Interviewer: Which surface of the target does this binder cover? The target is a DUF2283 domain-containing protein from Nonomuraea, and the binder is a nanobody.
Target sequence: MSFPRTAGCPSWCAEPHQEPGRPHFANLDLVEHLDDSDCLVEVNVQQFDGRGVVLVLFTDRDGEISRVEMSQEAAGVVGYILREFDRRGAKEFGHLLFEAAQLLEVTQ
Starting nanobody sequence: QVQLVESGGGLVQAGGSLRLSCAASGFTISGFLPAWYRQAPGKEREWVAAIGNLGGSTKYADSVKGRFTISRDNAKNTVYLQMNSLKPEDTAVYYCYVRSYDGYWGQGTQVTVSA

This is the structural model for those sequences.
């Protein structure tokens, strides 16, 4: 028996939900890491039981993942601030964080 | 059912080229970050290449930079890895990976590069 999508599945959710209890999830994009060429950085949005977070994932050379969780509010504030920086990597990261916060605000 | 199927592996001489394909079914790749990993015998699986949601953002491990190119075709729901100037050190099982909450893996395709 397959489970249906949870009530209120956001339009940004890419997760197919083939199993129960999986959070809503989407990758927004890669972030350029100016200081570590071997680090893969991405910004994602996740929502479980109505609680949304912005995830910044760092994947090292061996595929080990480190996570930074940001509340919707924190991502919005930090993203807004970073968008004003003249350094390219910070500006792009800021735009992604702000966009992630906006997606969570609209779906909550 | 979510499925990732790799193809295009094989035996090639050093200096040669191969193109790997990863066809996705049961979901669309446009909402995810596709990546290629590889695992040589007796070693840990390692990240090789990734491509962002916009299709223009790509990232490569230093060991393959300049030789490998990742690309995607959202209309065909497929991710590619063009591998040029292959070296014996590139010998491994190559896995297609799509990051979701906990990720989806393909079955792997063997690439063997002979001296």
């Amino acid at each position: 028996m397959s489970f249906p999508r949870t009530a209120g599945c956001p339009s940004w959710c890419a997760e197919p939900h083939q199993e129960p209890g999986r959070p809503h999830f989407a990758n927004l994009d890669l972030v350029e890491h100016l200081d570590d060429s071997d680090c893969l950085v991405e910004v994602n949005v996740q929502q479980f039981d109505g609680r949304g977070v912005v995830l910044v994932l760092f994947t090292d050379r061996d595929g080990e993942i480190s996570r930074v969780e940001m509340s919707q509010e924190a991502a919005g504030v930090v993203g807004y601030i970073l968008r004003e920086f003249d350094r390219r990597g910070a500006k792009e990261f800021g735009h992604l964080l702000f966009e992630a916060a906006q997606l969570l605000e609209v779906t909550q | 059912q979510v499925q990732l199927v790799e193809s295009g592996g094989g035996l090639v001489q050093a200096g040669g080229s191969l193109r790997l394909s990863c066809a996705a079914s049961g979901f669309t790749i446009s909402g995810f970050l596709p990546a290629w990993y590889r695992q040589a015998p007796g070693k840990e699986r390692e990240w090789v290449a990734a491509i962002g949601n916009l299709g223009g953002s790509t990232k490569y491990a230093d060991s393959v930079k300049g030789r490998f190119t990742i690309s995607r075709d959202n209309a065909k729901n497929t991710v590619y890895l063009q591998m040029n100037s292959l070296k014996p050190e590139d010998t491994a099982v190559y896995y297609c990976y799509v990051r979701s909450y906990d990720g989806y893996w393909g079955q792997g395709t063997q690439v063997t590069v002979s001296a």

Designer: It covers a strand running from Phe25 to Leu30, the loops around Ala14 to Gln18 and Arg22 to Pro23, and an acidic stretch from Glu32 to Asp38. Numbering simply counts along each chain. In the starting nanobody, Gly31 in CDR1 pairs backbone to backbone with target Asn27, while Phe32 rests on Ala14. In CDR3, Arg99 forms a salt bridge with Glu42, Asp102 forms another with Arg22, and Tyr101 lies against Pro23 and Gln46. The structures are computed, and every change in binding is a prediction, not a measurement.

Interviewer: Does p.Gly31Lys/p.Phe32Gly/p.Ser100Gln leave binding unchanged?

Designer: Yes, it is predicted to stay about the same, so the starting nanobody remains the working design. In CDR1, Lys31 gives up the backbone bond to Asn27 and lies on Ala14 instead, while Gly32 loses the phenylalanine's hold on Ala14. In CDR3, Gln100 reaches the backbone of Ala14, where Ser100 made only light contact nearby. The gains and losses may roughly cancel.

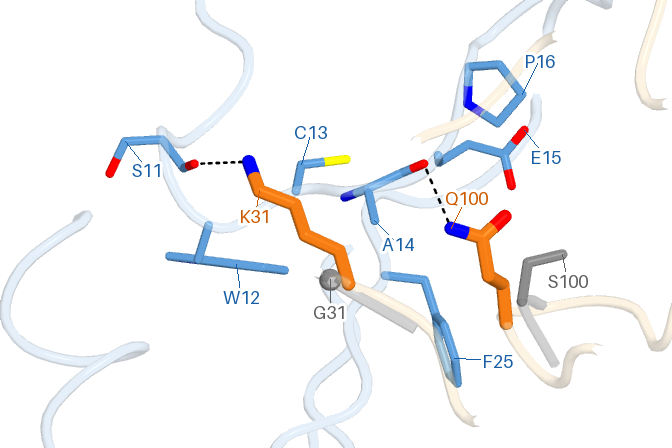
Close-up of p.Gly31Lys and p.Ser100Gln near target residues Ala14, Glu15 and Phe25, with the old side chains gray, the new ones orange and the target blue. Each close-up shows one of several predicted models, with close polar atoms joined by dashes; a bond that most other predictions lack is treated as absent in the text.

Interviewer: Should I expect p.Ser57Met/p.Ser100Arg/p.Tyr101Arg to boost binding?

Designer: No, expect a decline. Met57 in CDR2 keeps Leu30 and adds Val31 and Glu32. In CDR3, Arg100 pairs with Glu15 but also sits close to Arg22, and Arg101 trades Pro23 for Phe25 while holding Gln46. Crowding positive charge near Arg22 is a plausible cost, though the three swaps can't be separated. The working design stays.

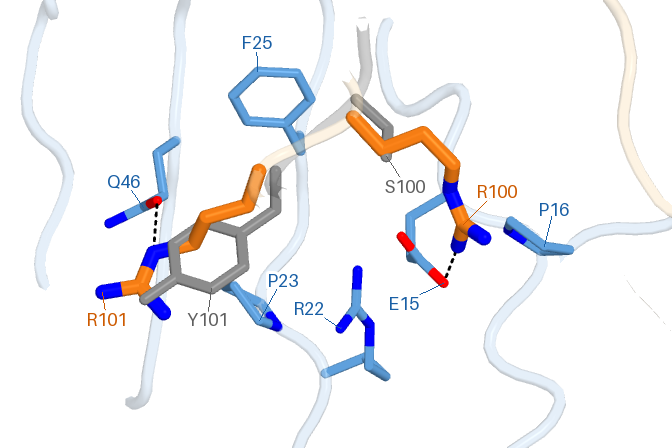
Close-up of p.Ser100Arg and p.Tyr101Arg beside target residues Glu15, Arg22, Phe25 and Gln46.

Interviewer: Is the p.Gly26Tyr variant predicted to bind the target more strongly?

Designer: No, it appears comparable, and the working design is kept. Gly26, at the start of CDR1, only grazes Pro16. Tyr26 is far larger, yet it makes just light contact with Pro16 and Gln18. Nearby, the backbone of Val2 gains a bond to Gln18. The new ring probably finds too little target surface to matter.

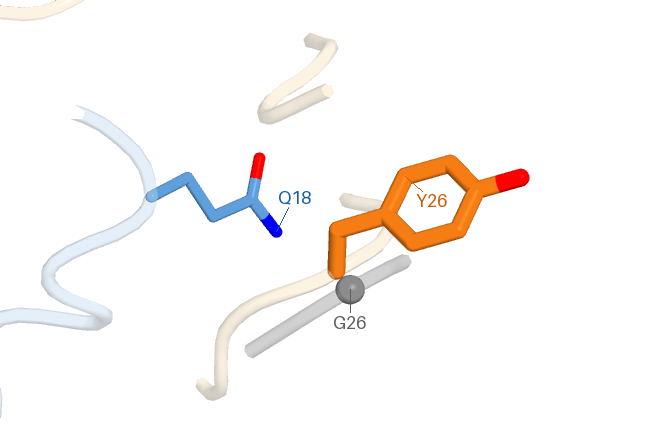
Close-up of p.Gly26Tyr near target residue Gln18.

Interviewer: Does p.Tyr101Ala leave binding unchanged?

Designer: Yes, roughly unchanged by prediction, so nothing is carried forward. The CDR3 tyrosine rests on Pro23 and Gln46. Ala101 loses Gln46 but keeps Pro23, touches Phe25, and bonds to Glu15 through its own backbone. Phe32 also reaches Glu15, while Ser57 loses Leu30. A small nonpolar side chain seems to be tolerated here, perhaps because it still suits Pro23 and Phe25.

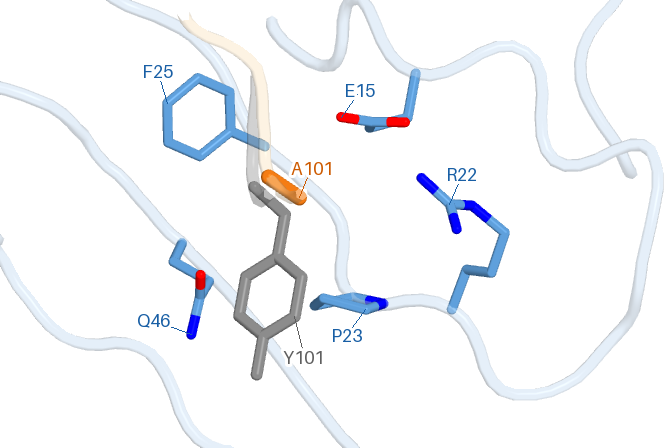
Close-up of p.Tyr101Ala near target residues Glu15, Pro23, Phe25 and Gln46.

Interviewer: Should I expect p.Leu33Met/p.Gly52Tyr/p.Tyr101Asp to boost binding?

Designer: No, expect a large decline. In the working design, Leu33 of CDR1 touches Asn27, Leu30 and Glu42, Gly52 of CDR2 lies lightly by Asp29 and Leu30, and Tyr101 covers Pro23 and Gln46. For the variant, the model settles on no reliable placement, so there are no new contacts to interpret and no way to assign blame among the swaps. The working design stays.

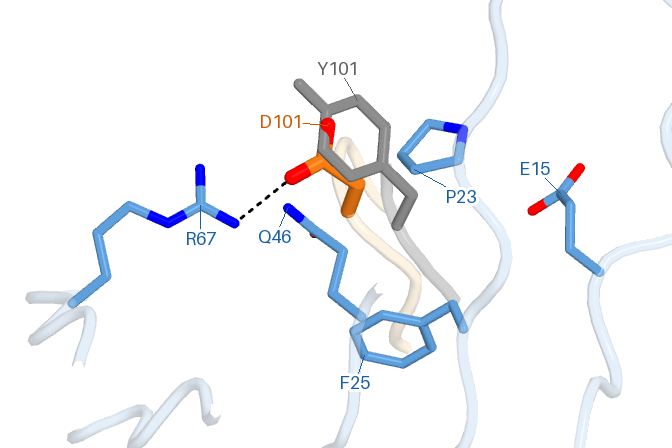
Close-up of p.Tyr101Asp with target residues Glu15, Pro23, Phe25 and Gln46.

Interviewer: Is the p.Gly26Pro/p.Phe32Trp/p.Tyr101Phe variant predicted to bind the target more strongly?

Designer: Yes, it appears to bind more strongly, and it becomes the working design. Trp32 keeps Ala14, adds Pro16, and its side chain bonds to the backbone of Ala14. Phe101 gives up Gln46 but touches Glu15, Arg22, Pro23 and Phe25, with a backbone bond to Glu15. Pro26 adds little direct contact. Arg99 loses its contacts with Glu42, Leu57 and Thr59. Broader aromatic contact may help, but the swaps arrive together.

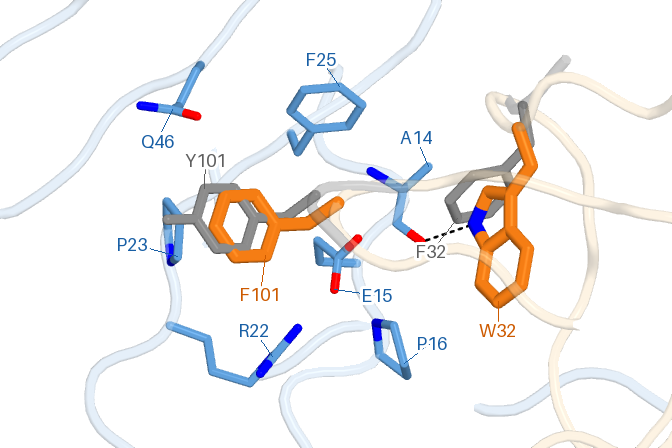
Close-up of p.Phe32Trp and p.Tyr101Phe near target residues Ala14, Pro16, Pro23 and Phe25.

Interviewer: Does p.Pro26Leu/p.Trp32Ala leave binding unchanged?

Designer: Yes, about unchanged in the prediction, and the working design stays. Ala32 gives up the tryptophan's bond to Ala14 and its contact with Pro16. Leu26, however, rests on Phe3, and Val2 moves onto Pro16 and bonds to Gln18. Those replacement contacts may offset the lost aromatic ring, so this result doesn't show that Trp32 is dispensable by itself.

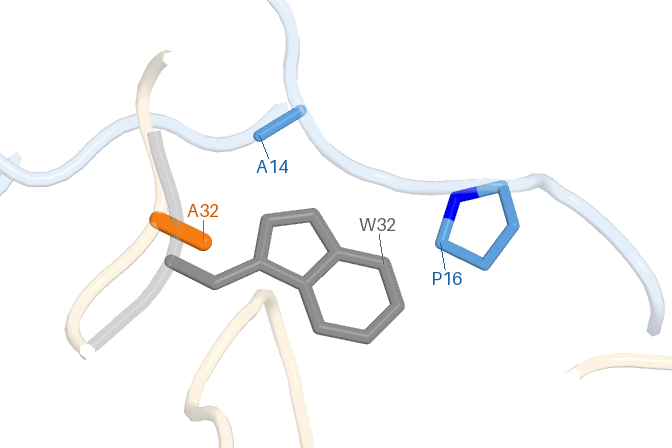
Close-up of p.Trp32Ala near target residues Ala14 and Pro16.

Interviewer: Should I expect p.Pro26Gly/p.Trp32Arg to boost binding?

Designer: No, a decline is expected. Arg32 keeps Ala14, including the bond to its backbone, but loses Pro16. Gly26 gains a backbone bond to Gln18, and Asn53 gains contact with Asn27, while Phe27 loses Gln18 and Trp47 loses a backbone bond to Arg61. A charged side chain may suit the nonpolar Ala14 and Pro16 less well, though Gly26 could share the blame. The working design stays.

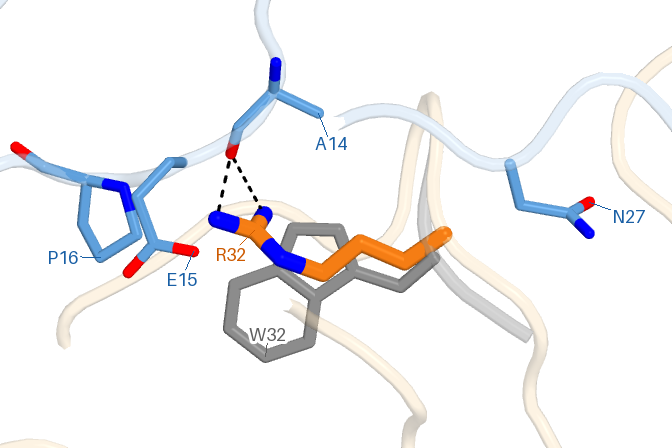
Close-up of p.Trp32Arg near target residues Ala14, Pro16 and Asn27.

Interviewer: Is the p.Ser57Thr variant predicted to bind the target more strongly?

Designer: Yes, it appears to bind more strongly, so Thr57 is carried forward. Ser57, in CDR2, already bonds to Asp29 through its backbone and rests on Leu30. Thr57 keeps both, adds a side-chain bond to Asp29 and touches Glu32. This swap stands alone, so the gain belongs to it. Threonine likely works because it pairs a hydroxyl for Asp29 with an extra methyl for contact.

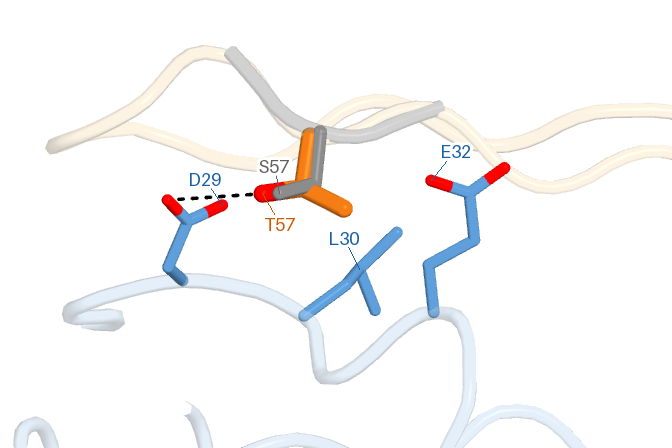
Close-up of p.Ser57Thr near target residues Asp29, Leu30 and Glu32.

Interviewer: Does p.Pro26Gly/p.Gly31Asn/p.Gly56Asn leave binding unchanged?

Designer: No, binding is predicted to go down, and by a lot. Asn31 actually keeps the backbone pairing with Asn27 and adds Ala14. Asn56, in CDR2, loses the light touch Gly56 has on Asp29, and Gly26 barely meets the target. Phe27 also loses Gln18, and Trp47 loses Cys39 and a bond to Asp60. These losses don't clearly explain so large a drop. The working design stays.

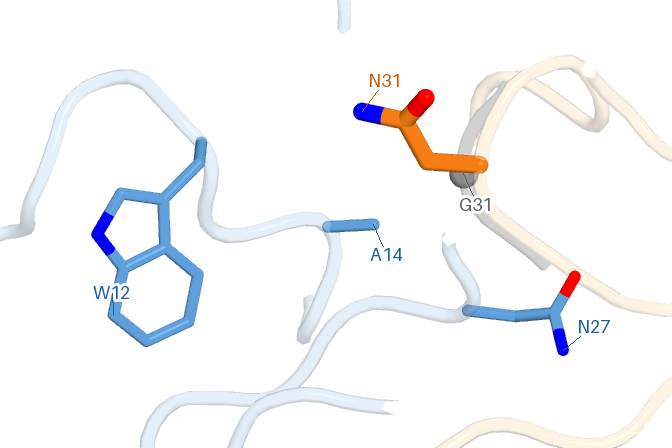
Close-up of p.Gly31Asn near target residues Trp12, Ala14 and Asn27.

Interviewer: Should I expect p.Gly31Leu/p.Leu33Glu to boost binding?

Designer: No, expect a steep decline. Gly31 pairs with Asn27, and Leu33 rests on Asn27 and Leu30. The variant has no dependable predicted placement, so its new contacts can't be read. An acid at position 33 would face nonpolar Leu30 with Glu42 nearby, which is a plausible problem, but Leu31 may contribute too. The working design stays.

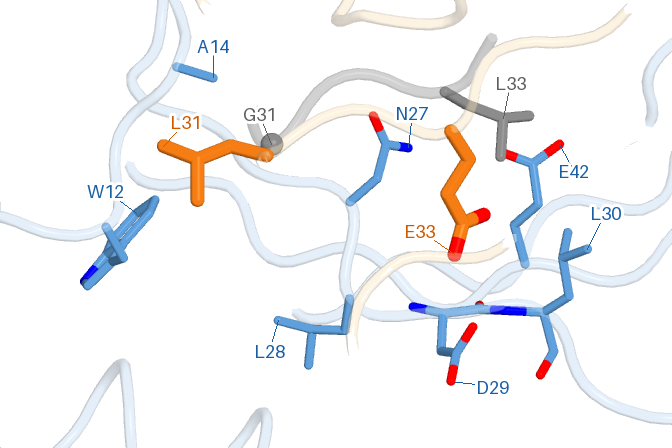
Close-up of p.Gly31Leu and p.Leu33Glu with target residues Asn27, Leu30 and Glu42.

Interviewer: Is the p.Phe101Asp variant predicted to bind the target more strongly?

Designer: No, it appears to bind far more weakly, and the working design stays. Phe101 touches Arg22, Pro23 and Phe25 and holds Glu15 through its backbone. With Asp101, the whole predicted placement shifts, and the new side chain pairs with Arg67 and touches Leu57 instead. It is the only swap, so the loss is its own. A short, charged side chain probably can't replace the contact with nonpolar Pro23 and Phe25.

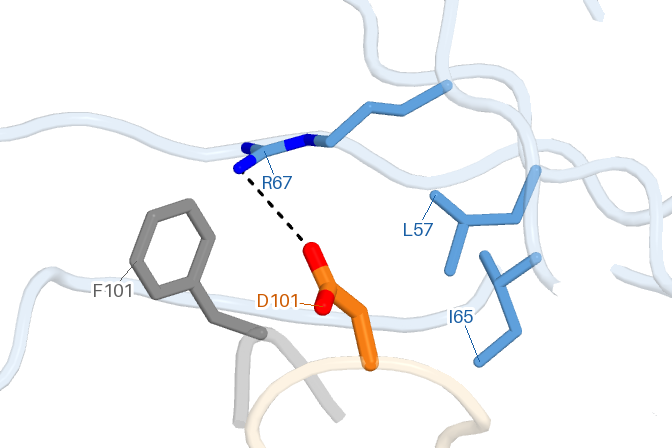
Close-up of p.Phe101Asp near target residues Leu57, Ile65 and Arg67, with the old binder laid onto the new placement.

Interviewer: Does p.Gly55Asn/p.Phe101Gln leave binding unchanged?

Designer: No, binding is predicted to go up, and both swaps are carried forward. Gln101 keeps Pro23 and Phe25, and its side chain bonds to Glu15, Gln46 and the backbone of Pro23. Asn55, in CDR2, simply retains the backbone bond to Asp29, while neighboring Asn53 gains a backbone pairing with Leu28. Glutamine's uncharged polar end likely suits this mixed pocket, though Asn55 may also contribute.

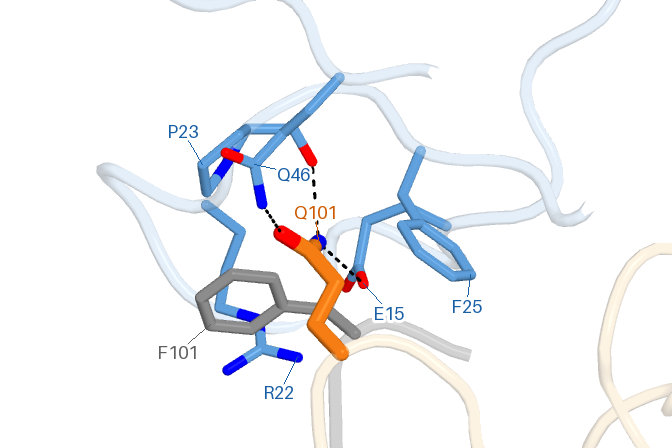
Close-up of p.Phe101Gln near target residues Glu15, Pro23, Phe25 and Gln46.

Interviewer: Should I expect p.Gly31Phe/p.Trp32Tyr to boost binding?

Designer: No, expect a large decline. Phe31 loses the backbone pairing with Asn27 and rests on Ala14. Tyr32 still bonds to the backbone of Ala14 but loses Pro16, and Phe27 lets go of Pro16 and Gln18. The smaller ring at 32 may cover less of this patch, but the result can't be split between the swaps. The working design stays.

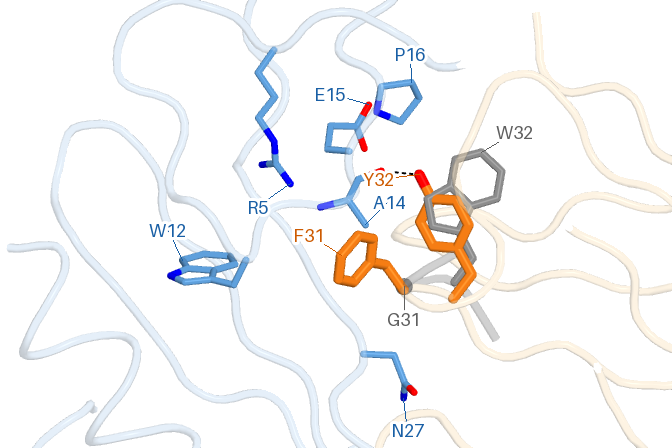
Close-up of p.Gly31Phe and p.Trp32Tyr near target residues Ala14, Pro16 and Asn27.

Interviewer: Is the p.Ile51Val variant predicted to bind the target more strongly?

Designer: No, it appears comparable, so the working design is unchanged. Ile51, in CDR2, has only a light touch on Leu30, and Val51 has the same. Both are nonpolar and close in size, which probably explains why so little changes.

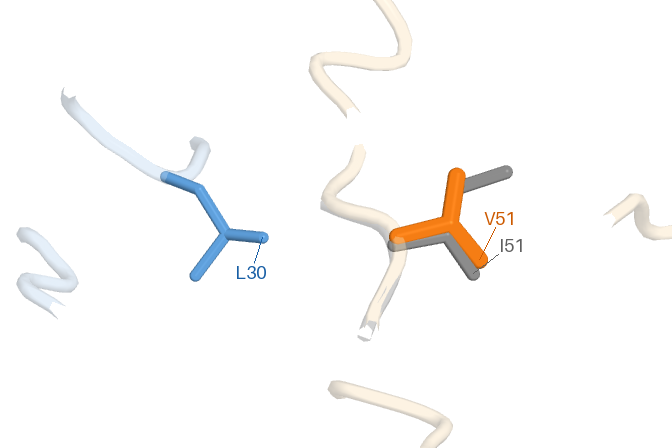
Close-up of p.Ile51Val near target residue Leu30.

Interviewer: Does p.Gly31Thr/p.Gly52Asn/p.Leu54Lys leave binding unchanged?

Designer: No, binding is predicted to fall sharply. Asn52 gains a bond to Asp29, and Lys54 forms a salt bridge with Glu99. But Lys54 loses the backbone pairing with Leu28 and the contact with Asp29 that Leu54 makes, and Thr31 loses the pairing with Asn27. One new charge pair may not repay those losses, though no single swap can be blamed. The working design stays.

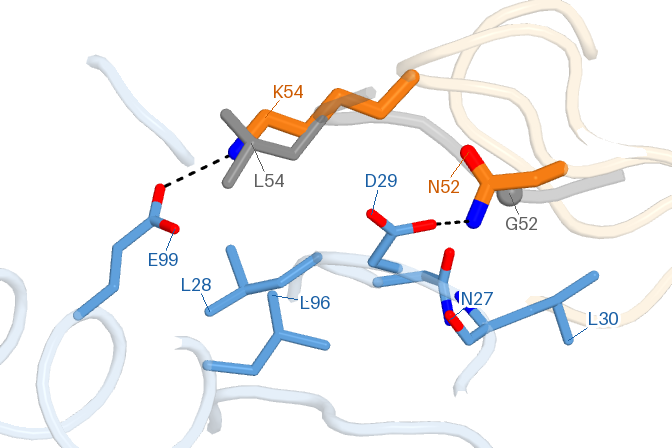
Close-up of p.Gly52Asn and p.Leu54Lys near target residues Leu28, Asp29 and Glu99.

Interviewer: Should I expect p.Asn53Ser/p.Thr58Leu to boost binding?

Designer: No, a decline is expected. Both sit in CDR2. Ser53 keeps its hold on Asn27 but loses the backbone pairing with Leu28. Leu58 loses the light contact Thr58 has with Glu32, and Trp47 drops contacts with Cys39, Asp60 and Arg61. A nonpolar side chain beside acidic Glu32 is a doubtful fit, but either swap could be responsible. The working design stays.

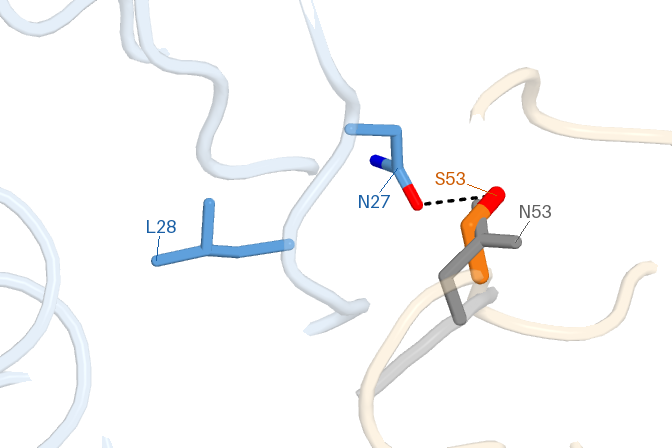
Close-up of p.Asn53Ser near target residues Asn27 and Leu28.

Interviewer: Is the p.Phe27Asp/p.Gly31Asn/p.Gln101Thr variant predicted to bind the target more strongly?

Designer: No, it appears to bind far more weakly, and the working design stays. Asp27 loses the phenylalanine's contact with Gln18 and nearly all of it with Pro16. Thr101 keeps Glu15 and Pro23 but loses Gln46 and Phe25. Asn31 preserves the pairing with Asn27 and adds a bond to the backbone of Trp12. Smaller side chains at 27 and 101 probably cover less of the target, but the shares are unknown.

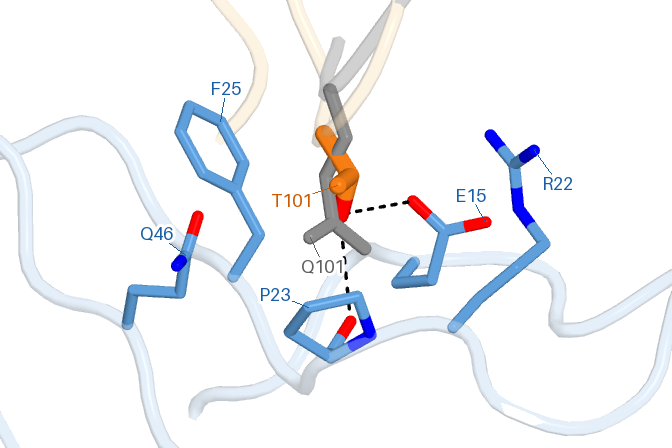
Close-up of p.Gln101Thr near target residues Glu15, Pro23, Phe25 and Gln46.

Interviewer: Which design is the overall best, and what does this target want from a binder?

Designer: The best is the working design carrying Pro26, Trp32, Asn55, Thr57 and Gln101. It is predicted to bind far better than the starting nanobody.
Final nanobody sequence: QVQLVESGGGLVQAGGSLRLSCAASPFTISGWLPAWYRQAPGKEREWVAAIGNLNGTTKYADSVKGRFTISRDNAKNTVYLQMNSLKPEDTAVYYCYVRSQDGYWGQGTQVTVSA

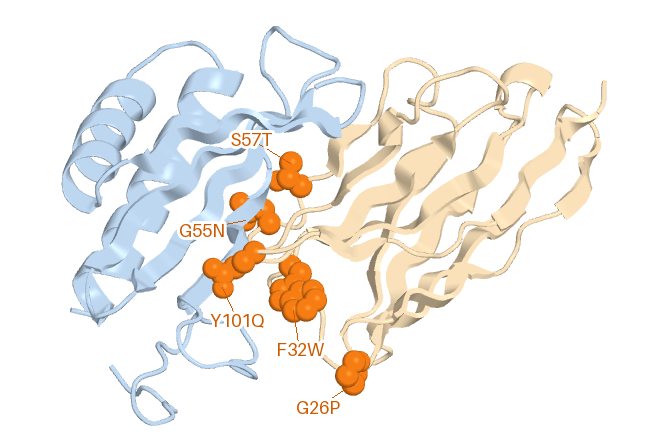
The whole final complex, with the target pale blue, the binder pale orange, and the side chains that differ from the start as orange spheres.

Designer: The predictions favor a binder that matches each part of this surface. Position 57 offers the clearest lesson: threonine bonds to Asp29 while touching Leu30 and Glu32, and it improves on serine alone. At 101, the side chain should keep Pro23 and Phe25 covered. Glutamine does so while also bonding to Glu15 and Gln46, alanine is tolerated in the starting design, and aspartate is clearly disfavored.

Near Ala14 and Pro16, the best design uses Trp32 and Phe27. Large aromatics look suitable there, but the evidence is mixed, since Ala32 holds steady when Leu26 comes with it. Leu33 belongs against Asn27 and Leu30, and neither replacement tried there, each in company, gives a dependable placement.

Gly31 is best left alone. Most variants that change it fall sharply, even when asparagine keeps the pairing with Asn27, although lysine is neutral in one combination and other swaps are always present. Asn53 and Leu54 are also worth keeping for their backbone pairing with Leu28. Arg99 and Asp102, never changed here, supply charge partners for Glu42 and Arg22.

What to avoid, then, is an acid at 101, and probably at 27 or 33. It also seems unwise to trade several backbone contacts for one new salt bridge.